# Reshaping a minibinder's contact surface, one mutant at a time

The target is a YolD-like family protein from the Terrabacteria group, possibly one domain of a longer chain.

Target sequence: ELYLQIKEDEKLCPMPILEQDELESIQYIIMDSARCDYAITVTWWQPVKEDLGKTCSMWGVVKWIDQNGRRIKLVNDEESQWIPMDRIVEVRA

Starting binder, 68 residues: DFDDDFDRFIEFLQQQVQQAQQQGSPSAEFWSRALEFLQRNRDYIRDEEDLNLFIFFFGELHRRRFRQ

In silico complex, binder last:
């Protein structure tokens, strides 16, 4: 959270368009984190105005996959966040 | 028996791919890739809960790709 205060250098961008293999990789890693209880870094896009927005990142373990809400719950020692699945653009193990 | 349930689901997907190919649907490539992914990761998909999550994710991917 403290390191996110460098937002003044942020640049708005449209939502990234992903290829199917990138989306399949995201799916696999999210499920693997939830099954194997290891942390990953999730990057997702948030709309700001018009069709532009910014990306956000968080390191954590996928603790819940909420199918009805179409979101995942990412948890680390400091916080937890619900991330909409249709906004996820990158996952790093 | 889960292996039977998985095989039935694969057969269902194969039929959907054939129908989409005959109709010239842009979804044909998507489901063909999904079929390959499931078969490639069969050993990772151990029970109905695992399969249901993959089915859920493919539904989300399809919606995201073909926005409807």
């Amino acid at each position: 959270e403290l390191y996110l205060q460098i937002k003044e250098d942020e640049k708005l961008c449209p939502m990234p368009i992903l290829e199917q293999d990138e989306l399949e990789s995201i799916q696999y890693i999210i499920m693997d984190s939830a099954r194997c209880d290891y942390a990953i870094t999730v990057t997702w896009w948030q709309p700001v105005k018009e069709d532009l927005g910014k990306t956000c990142s968080m390191w954590g373990v996928v603790k819940w996959i909420d199918q009805n809400g179409r979101r995942i719950k990412l948890v680390n020692d400091e916080e937890s966040q619900w991330i909409p699945m249709d906004r996820i653009v990158e996952v790093r193990a | 028996d889960f292996d039977d349930d998985f095989d039935r689901f694969i057969e269902f997907l194969q039929q959907q791919v054939q129908q989409a190919q005959q109709q010239g649907s842009p979804s044909a490539e998507f489901w063909s890739r999904a079929l390959e992914f499931l078969q490639r990761n069969r050993d990772y998909i151990r029970d109905e809960e695992d399969l249901n999550l993959f089915i859920f994710f493919f539904g989300e991917l399809h919606r995201r790709r073909f926005r409807q």

Everything here, structures and outcomes alike, is a computer model's prediction of binding; nothing has been measured.

## Glutamate in place of Ala34, glutamine in place of Phe56

We begin with a double mutant of the starting design: glutamate in place of Ala34 on the binder's second helix, and glutamine in place of Phe56 on its third. It is predicted to impair binding. In the starting design, Ala34 only grazes the target's Gln20 and Glu24, while Phe56 lies against the target's Gln67, Arg70 and Met85. The model can't place the mutant with confidence, so its new contacts can't be read. One likely factor is that glutamine gives up the broad aromatic surface of Phe56, but the glutamate, arriving near the target's acidic Glu24, may share the blame. The starting design stays the best design so far.

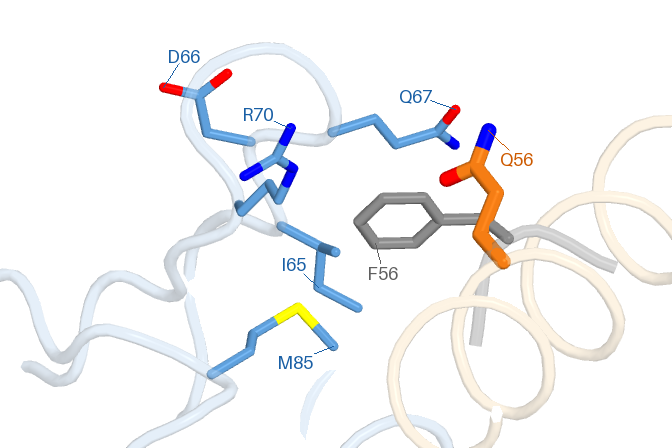
Glutamine in place of the binder's Phe56, laid onto the earlier design's pose, with the old side chain gray, the new one orange and target residues, including Gln67, Arg70 and Met85, blue. Each close-up shows one of several predicted models, with close polar atoms joined by dashes; the text follows the consensus of the predictions, so the two can differ.

## Proline in place of Glu60

Next comes a single mutation on the third helix: proline in place of Glu60. By the model, this mutant is far less likely to bind. Glu60 normally rests on the target's Arg70 and forms a salt bridge with it. Proline has no charge to offer that arginine, and it is also a poor fit within a helix, so the loss probably reflects one or both. No dependable pose comes back to tell us which. The starting design is kept.

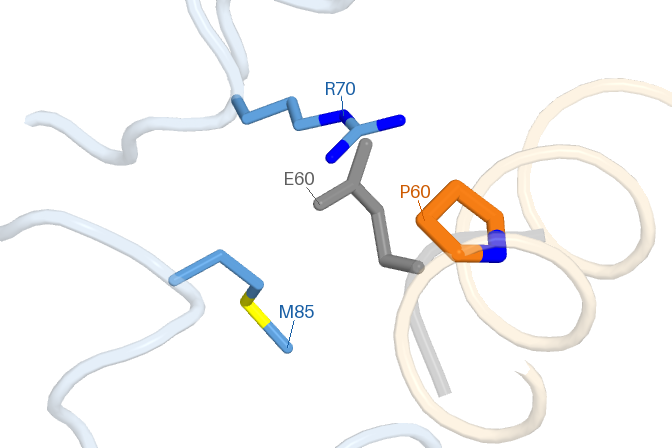
Proline in place of the binder's Glu60, with the target's Arg70 and Met85 drawn.

## Glutamate in place of Asp50, glycine in place of Phe54

Both mutations here are on the third helix: glutamate in place of Asp50 and glycine in place of Phe54. The modelled interaction gets much weaker. Beforehand, Asp50 makes a salt bridge with the target's Arg35, while Phe54 covers the target's Gln27 and Met31 and hydrogen-bonds to Gln27 through its own backbone. Glutamate keeps the negative charge, whereas glycine removes a whole aromatic side chain, so the glycine looks the likelier culprit. The pair can't be separated, though, and the mutant's pose is uncertain. The starting design remains the one to beat.

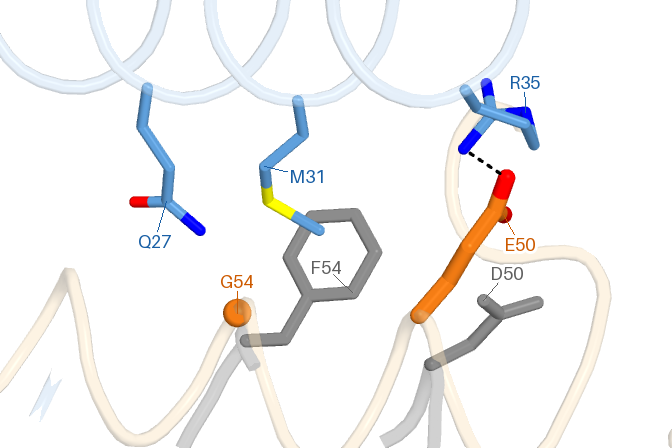
Glycine in place of Phe54 and glutamate in place of Asp50 on the binder, with the target's Gln27, Met31 and Arg35 drawn.

## Asparagine in place of Asp50

Now Asp50 changes alone, to asparagine. The modelled interface deteriorates, plainly though not drastically. The two side chains are similar in size, but asparagine is neutral, so the salt bridge with the target's Arg35 is no longer available. That is a reasonable explanation in this version of the binder, although the model gives no trustworthy pose to confirm it. The best design so far is still the starting one, with Asp50 in place.

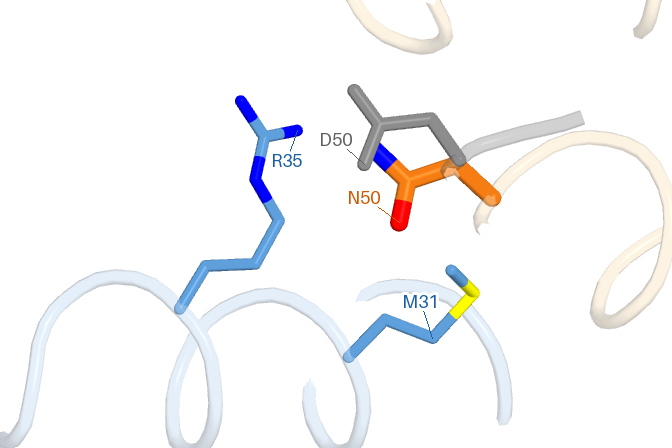
Asparagine in place of the binder's Asp50, with the target's Met31 and Arg35 drawn.

## Tyrosine in place of Leu53, glutamine in place of Arg65

This mutant puts tyrosine in place of Leu53 and glutamine in place of Arg65, both on the third helix. It is less likely to bind, by the model. Leu53 sits against the target's Met31 and Gln67, and Arg65 hydrogen-bonds to the target's Gln20. Tyrosine is bulkier than leucine and may not fit the same space, but the arginine is lost at the same time and the pose is unclear. Neither mutation can be singled out, and neither is carried forward.

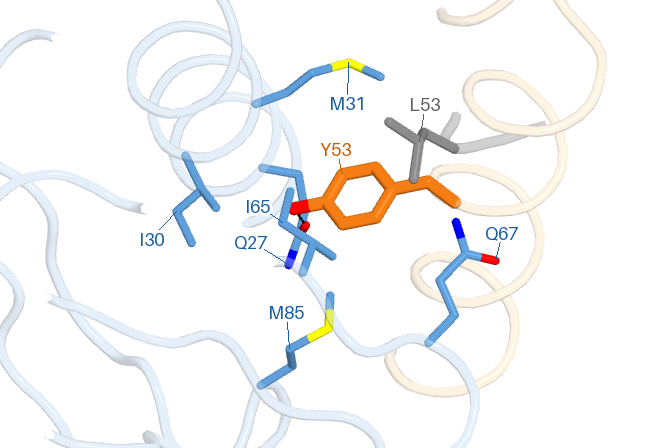
Tyrosine in place of the binder's Leu53, with target residues including Met31, Ile65 and Gln67 drawn.

## Asparagine in place of Leu61

Here a single mutation sets asparagine in place of Leu61, further along the third helix. It is predicted to improve binding by a wide margin. Leu61 touches only the target's Leu23. Asn61 keeps that contact and adds a hydrogen bond to the target's Gln27, so a polar side chain seems to suit this spot.

The surroundings shift too. The binder's Asn41 gains a hydrogen bond to the target's Tyr28, Tyr44 reaches Met31, and Phe57 forms a hydrogen bond to Gln27 through its backbone. In exchange, Phe30 and Arg33 let go of the target's Gln20. This mutant becomes the best design so far, and Asn61 is carried forward.

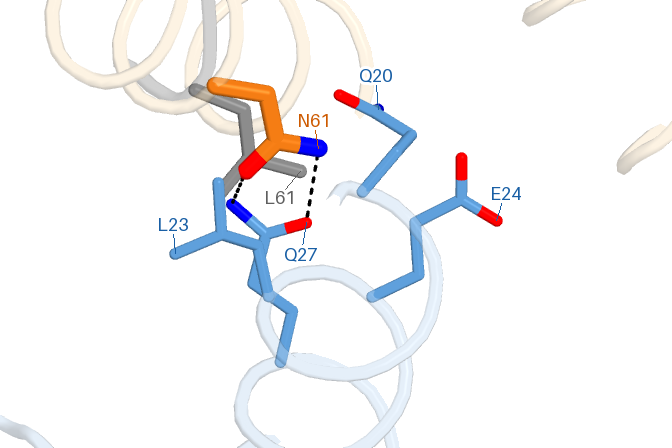
Asparagine in place of the binder's Leu61, with the target's Gln20, Leu23, Glu24 and Gln27 drawn.

## Phenylalanine in place of Tyr44, asparagine in place of Asp50

On top of Asn61, this mutant has phenylalanine in place of Tyr44 on the second helix and, once again, asparagine in place of Asp50. The modelled interaction gets stronger. Tyr44 already touches the target's Tyr28 and Met31; Phe44 keeps both, adds contact with Asp32 and Arg35, and retains the backbone hydrogen bond to Arg35. Asn50 gives up the salt bridge with Arg35 and rests on Met31 instead.

Asparagine at 50 fares badly by itself in the starting design, so its effect appears to depend on what surrounds it. Whether Phe44, Asn61 or both make the difference isn't settled. Both new mutations are carried forward in the best design so far.

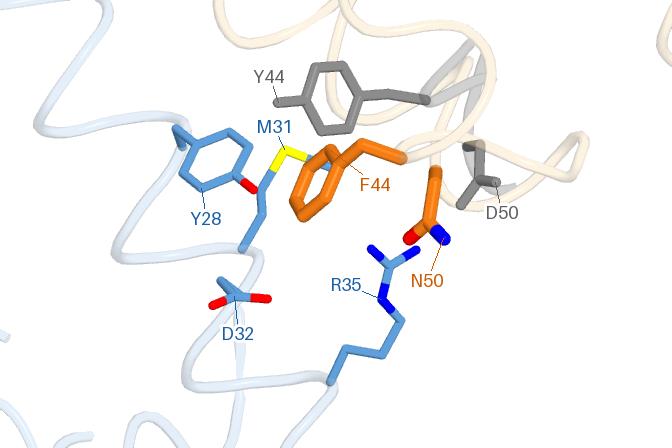
Phenylalanine in place of Tyr44 and asparagine in place of Asp50 on the binder, with the target's Tyr28, Met31, Asp32 and Arg35 drawn.

## Leucine in place of Phe54

Phe54 returns, this time replaced alone, by leucine. The predicted outcome is a large loss of binding. On paper the contacts look respectable: Leu54 touches the target's Gln27 as well as Met31, and the binder's Arg33 gains salt bridges with the target's Asp21 and Glu24, while Arg65 loses one with Glu19. That tally doesn't explain the result. Leucine is smaller than phenylalanine and not aromatic, which may matter here. Phe54 stays.

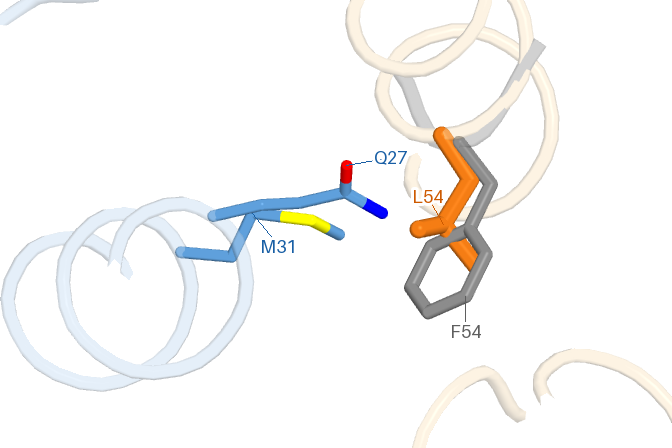
Leucine in place of the binder's Phe54, with the target's Gln27 and Met31 drawn.

## Isoleucine in place of Leu35, isoleucine in place of Leu53

Two leucines become isoleucines, Leu35 on the second helix and Leu53 on the third. The modelled interface deteriorates badly. Leu35 has no steady contact with the target, whereas Leu53 nestles against the target's Met31, Ile65 and Gln67. Isoleucine is just as greasy as leucine but branches differently, so shape may be the issue at 53. A disturbance inside the binder around Leu35 is also possible, and no reliable pose decides between them. The best design so far is unchanged.

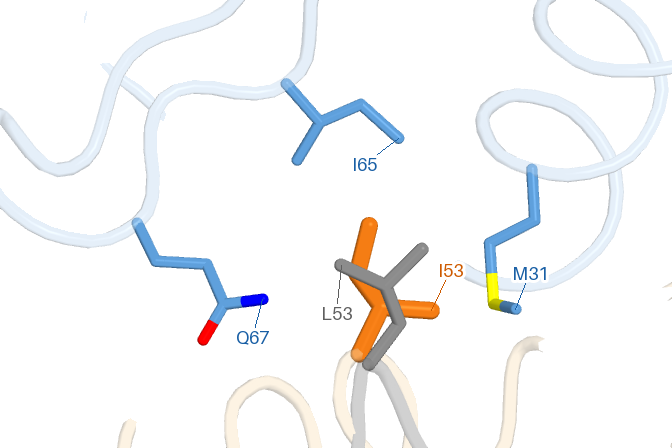
Isoleucine in place of the binder's Leu53, laid onto the earlier design's pose, with the target's Met31, Ile65 and Gln67 drawn.

## Tryptophan in place of Phe56

Phe56 is next, replaced by tryptophan. Predicted binding hardly moves. Trp56 keeps contact with the target's Gln67 and Arg70 but loses Met85. Elsewhere, Phe54 gains a backbone hydrogen bond to Gln27, and Asn50 loses its contact with Met31. Tryptophan is another large aromatic side chain, which may be why it is tolerated. With no gain to justify a change, Phe56 is retained.

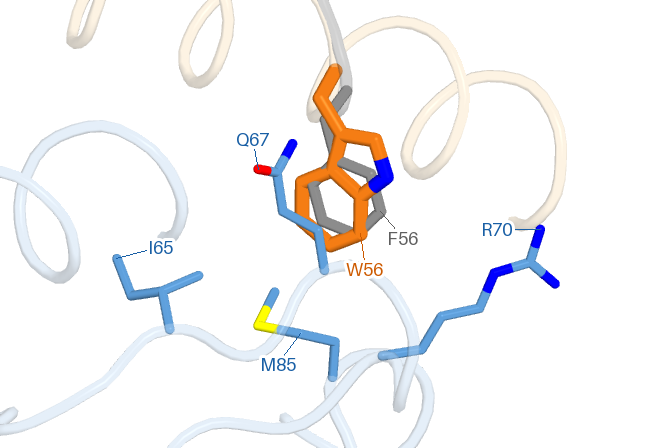
Tryptophan in place of the binder's Phe56, with the target's Ile65, Gln67, Arg70 and Met85 drawn.

## Aspartate in place of Asn50, leucine in place of Arg65

This mutant restores aspartate at position 50 and puts leucine in place of Arg65. It is predicted to impair binding. Asp50 recovers its salt bridge with the target's Arg35 but no longer touches Met31. Leu65 swaps a salt bridge with the target's Glu19 for contact with Gln20 and Leu23. Phe30 and Arg33 also lose their hold on Gln20, though other contacts appear, including a salt bridge between the binder's Arg40 and the target's Glu24. The recovered charge pair evidently isn't enough, but two mutations are in play. Asn50 and Arg65 remain.

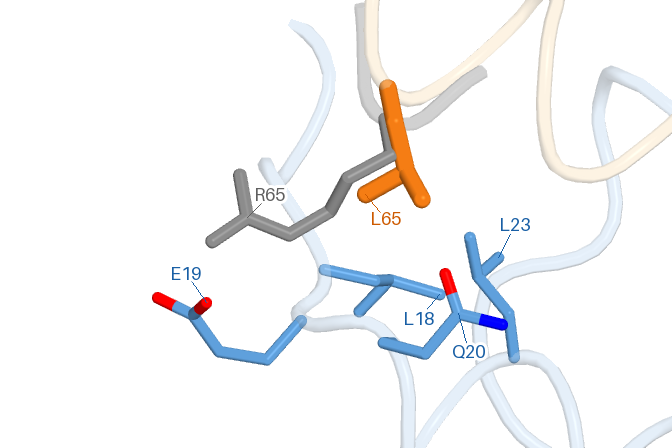
Leucine in place of the binder's Arg65, with the target's Leu18, Glu19, Gln20 and Leu23 drawn.

## Glutamine in place of Leu53, aspartate in place of Glu60

Here glutamine stands in place of Leu53 and aspartate in place of Glu60. The mutant is far less likely to bind, by the model. Leu53 has been touching the target's Met31, Ile65 and Gln67, and Glu60 has been paired with Arg70. Glutamine brings polarity to a largely greasy contact, while aspartate keeps the charge on a shorter side chain. Either could hurt, and the uncertain pose doesn't apportion the damage. The best design so far holds.

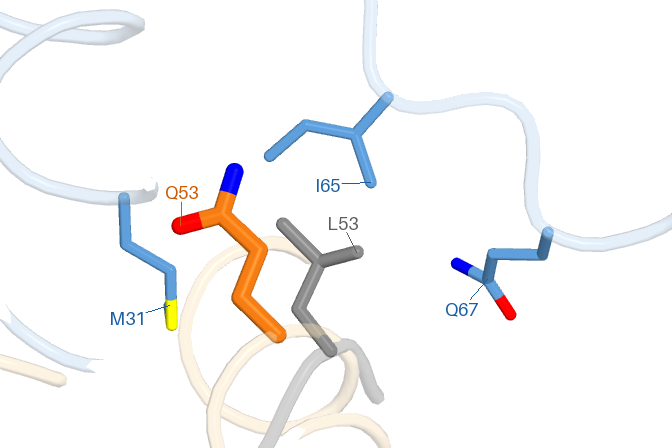
Glutamine in place of the binder's Leu53, laid onto the earlier design's pose, with the target's Met31, Ile65 and Gln67 drawn.

## Isoleucine in place of Phe44, lysine in place of Arg64

Now isoleucine takes the place of Phe44, and lysine that of Arg64. The modelled interaction gets much weaker. Phe44 spans the target's Tyr28, Met31, Asp32 and Arg35. Arg64 lies against Leu23 and Asp86, and its side chain hydrogen-bonds to the target's backbone at Met85 and Ile88. Isoleucine lacks an aromatic ring, and lysine, though still positive, has fewer hydrogen-bonding groups than arginine. Which loss counts more is unknown, with no confident placement to consult. Both original residues stay.

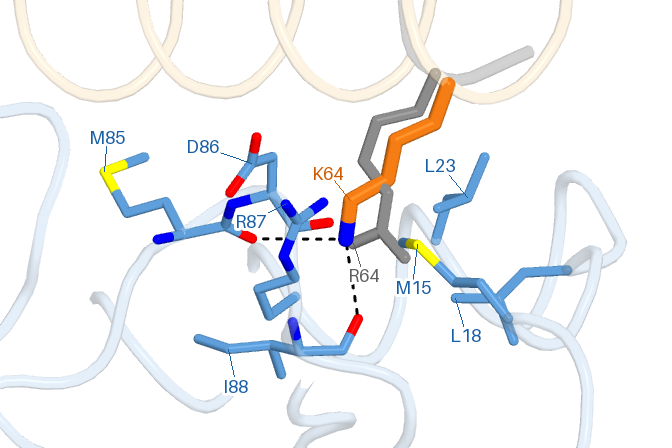
Lysine in place of the binder's Arg64, with target residues including Leu23, Met85, Asp86 and Ile88 drawn.

## Leucine in place of Arg65

Leucine in place of Arg65 now gets its own test. The prediction is essentially level with the best design so far. The salt bridge with the target's Glu19 goes, but Leu65 touches Glu19, Gln20 and Leu23, and this greasy contact may compensate for the lost charge pair. It also suggests that the aspartate at 50 accounts for much of the earlier double mutant's loss. Arg65 is kept.

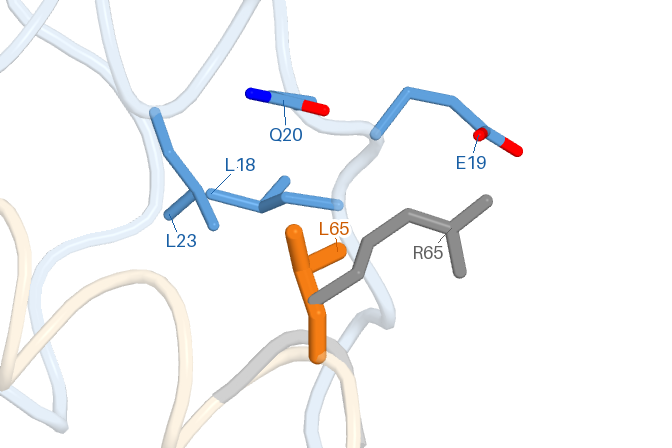
Leucine in place of the binder's Arg65, tested alone, with the target's Leu18, Glu19, Gln20 and Leu23 drawn.

## Arginine in place of Asn52

Asn52, on the third helix, becomes arginine. The modelled interface is about as good as before. Asn52 only brushes the target's Gln67, and Arg52 finds no lasting partner, so there is probably little here to win or lose. Small rearrangements occur nearby: Phe54 gains a backbone hydrogen bond to Gln27, while Asn50 loses Met31 and Phe56 loses Arg70. Asn52 remains.

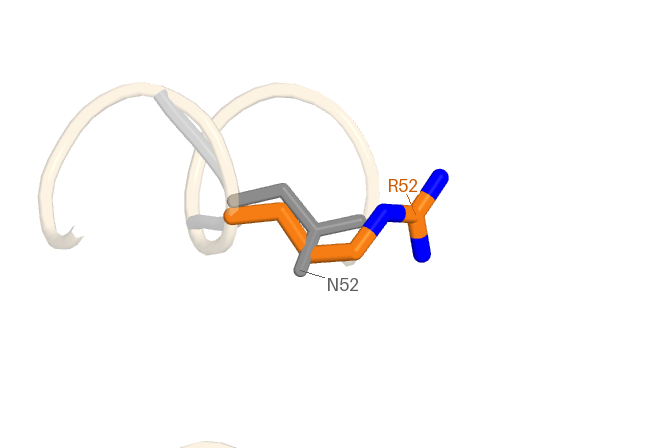
Arginine in place of the binder's Asn52, with no target residue close enough to be drawn.

## Aspartate in place of Asn41, aspartate in place of Asn50

The last mutant places aspartate at both Asn41, on the second helix, and Asn50. Binding is predicted to be far worse. Asp41 loses contact with the target's Tyr28. Asp50 regains its salt bridge with Arg35 but gives up Met31, and again that trade brings no predicted benefit. The added negative charge may be unwelcome, though the two positions can't be told apart. Neither mutation is adopted.

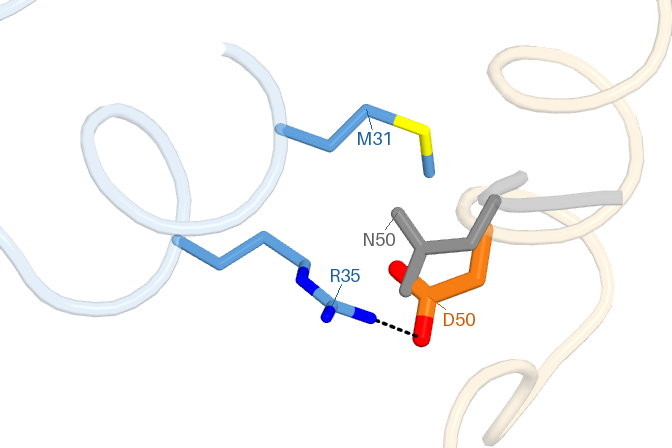
Aspartate in place of the binder's Asn50, with the target's Met31 and Arg35 drawn.

## The design that stands at the end

The overall best is the mutant carrying Phe44, Asn50 and Asn61, predicted to bind far better than the starting design.

Final binder sequence: DFDDDFDRFIEFLQQQVQQAQQQGSPSAEFWSRALEFLQRNRDFIRDEENLNLFIFFFGENHRRRFRQ

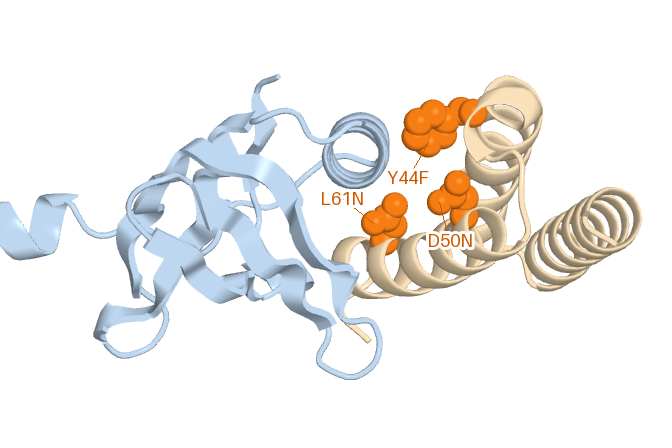
The whole final complex, with the target pale blue, the binder pale orange, and the side chains that differ from the start shown as orange spheres.

## What this target wants from a binder

The predictions favor a third helix with aromatic side chains facing the target. Position 54 gives the clearest lesson: keep phenylalanine against Met31, since even leucine costs a great deal. Position 56 accepts phenylalanine or tryptophan, while glutamine appears in a weaker double mutant. At 53, leucine is the safest choice beside Met31, Ile65 and Gln67; tyrosine, isoleucine and glutamine all accompany losses, though always with a second mutation.

Polar and charged groups need the right places. Asparagine at 61 is strongly favored over leucine, touching Leu23 and bonding to Gln27. Glutamate at 60 suits Arg70, and proline there is best avoided. Arginine at 64 is worth keeping for its bonds to the target's backbone, although lysine is tested only alongside another change. Position 65 is more forgiving, with arginine and leucine about equal.

Positions 44 and 50 call for caution. Phenylalanine at 44, over Tyr28 and Met31, arrives together with asparagine at 50, so their shares of the gain are unknown. Asparagine at 50 loses in the starting design but belongs to the best one, where both mutants that restore aspartate do worse. A salt bridge with Arg35 is therefore no guarantee of a better prediction: the surroundings decide what a contact is worth.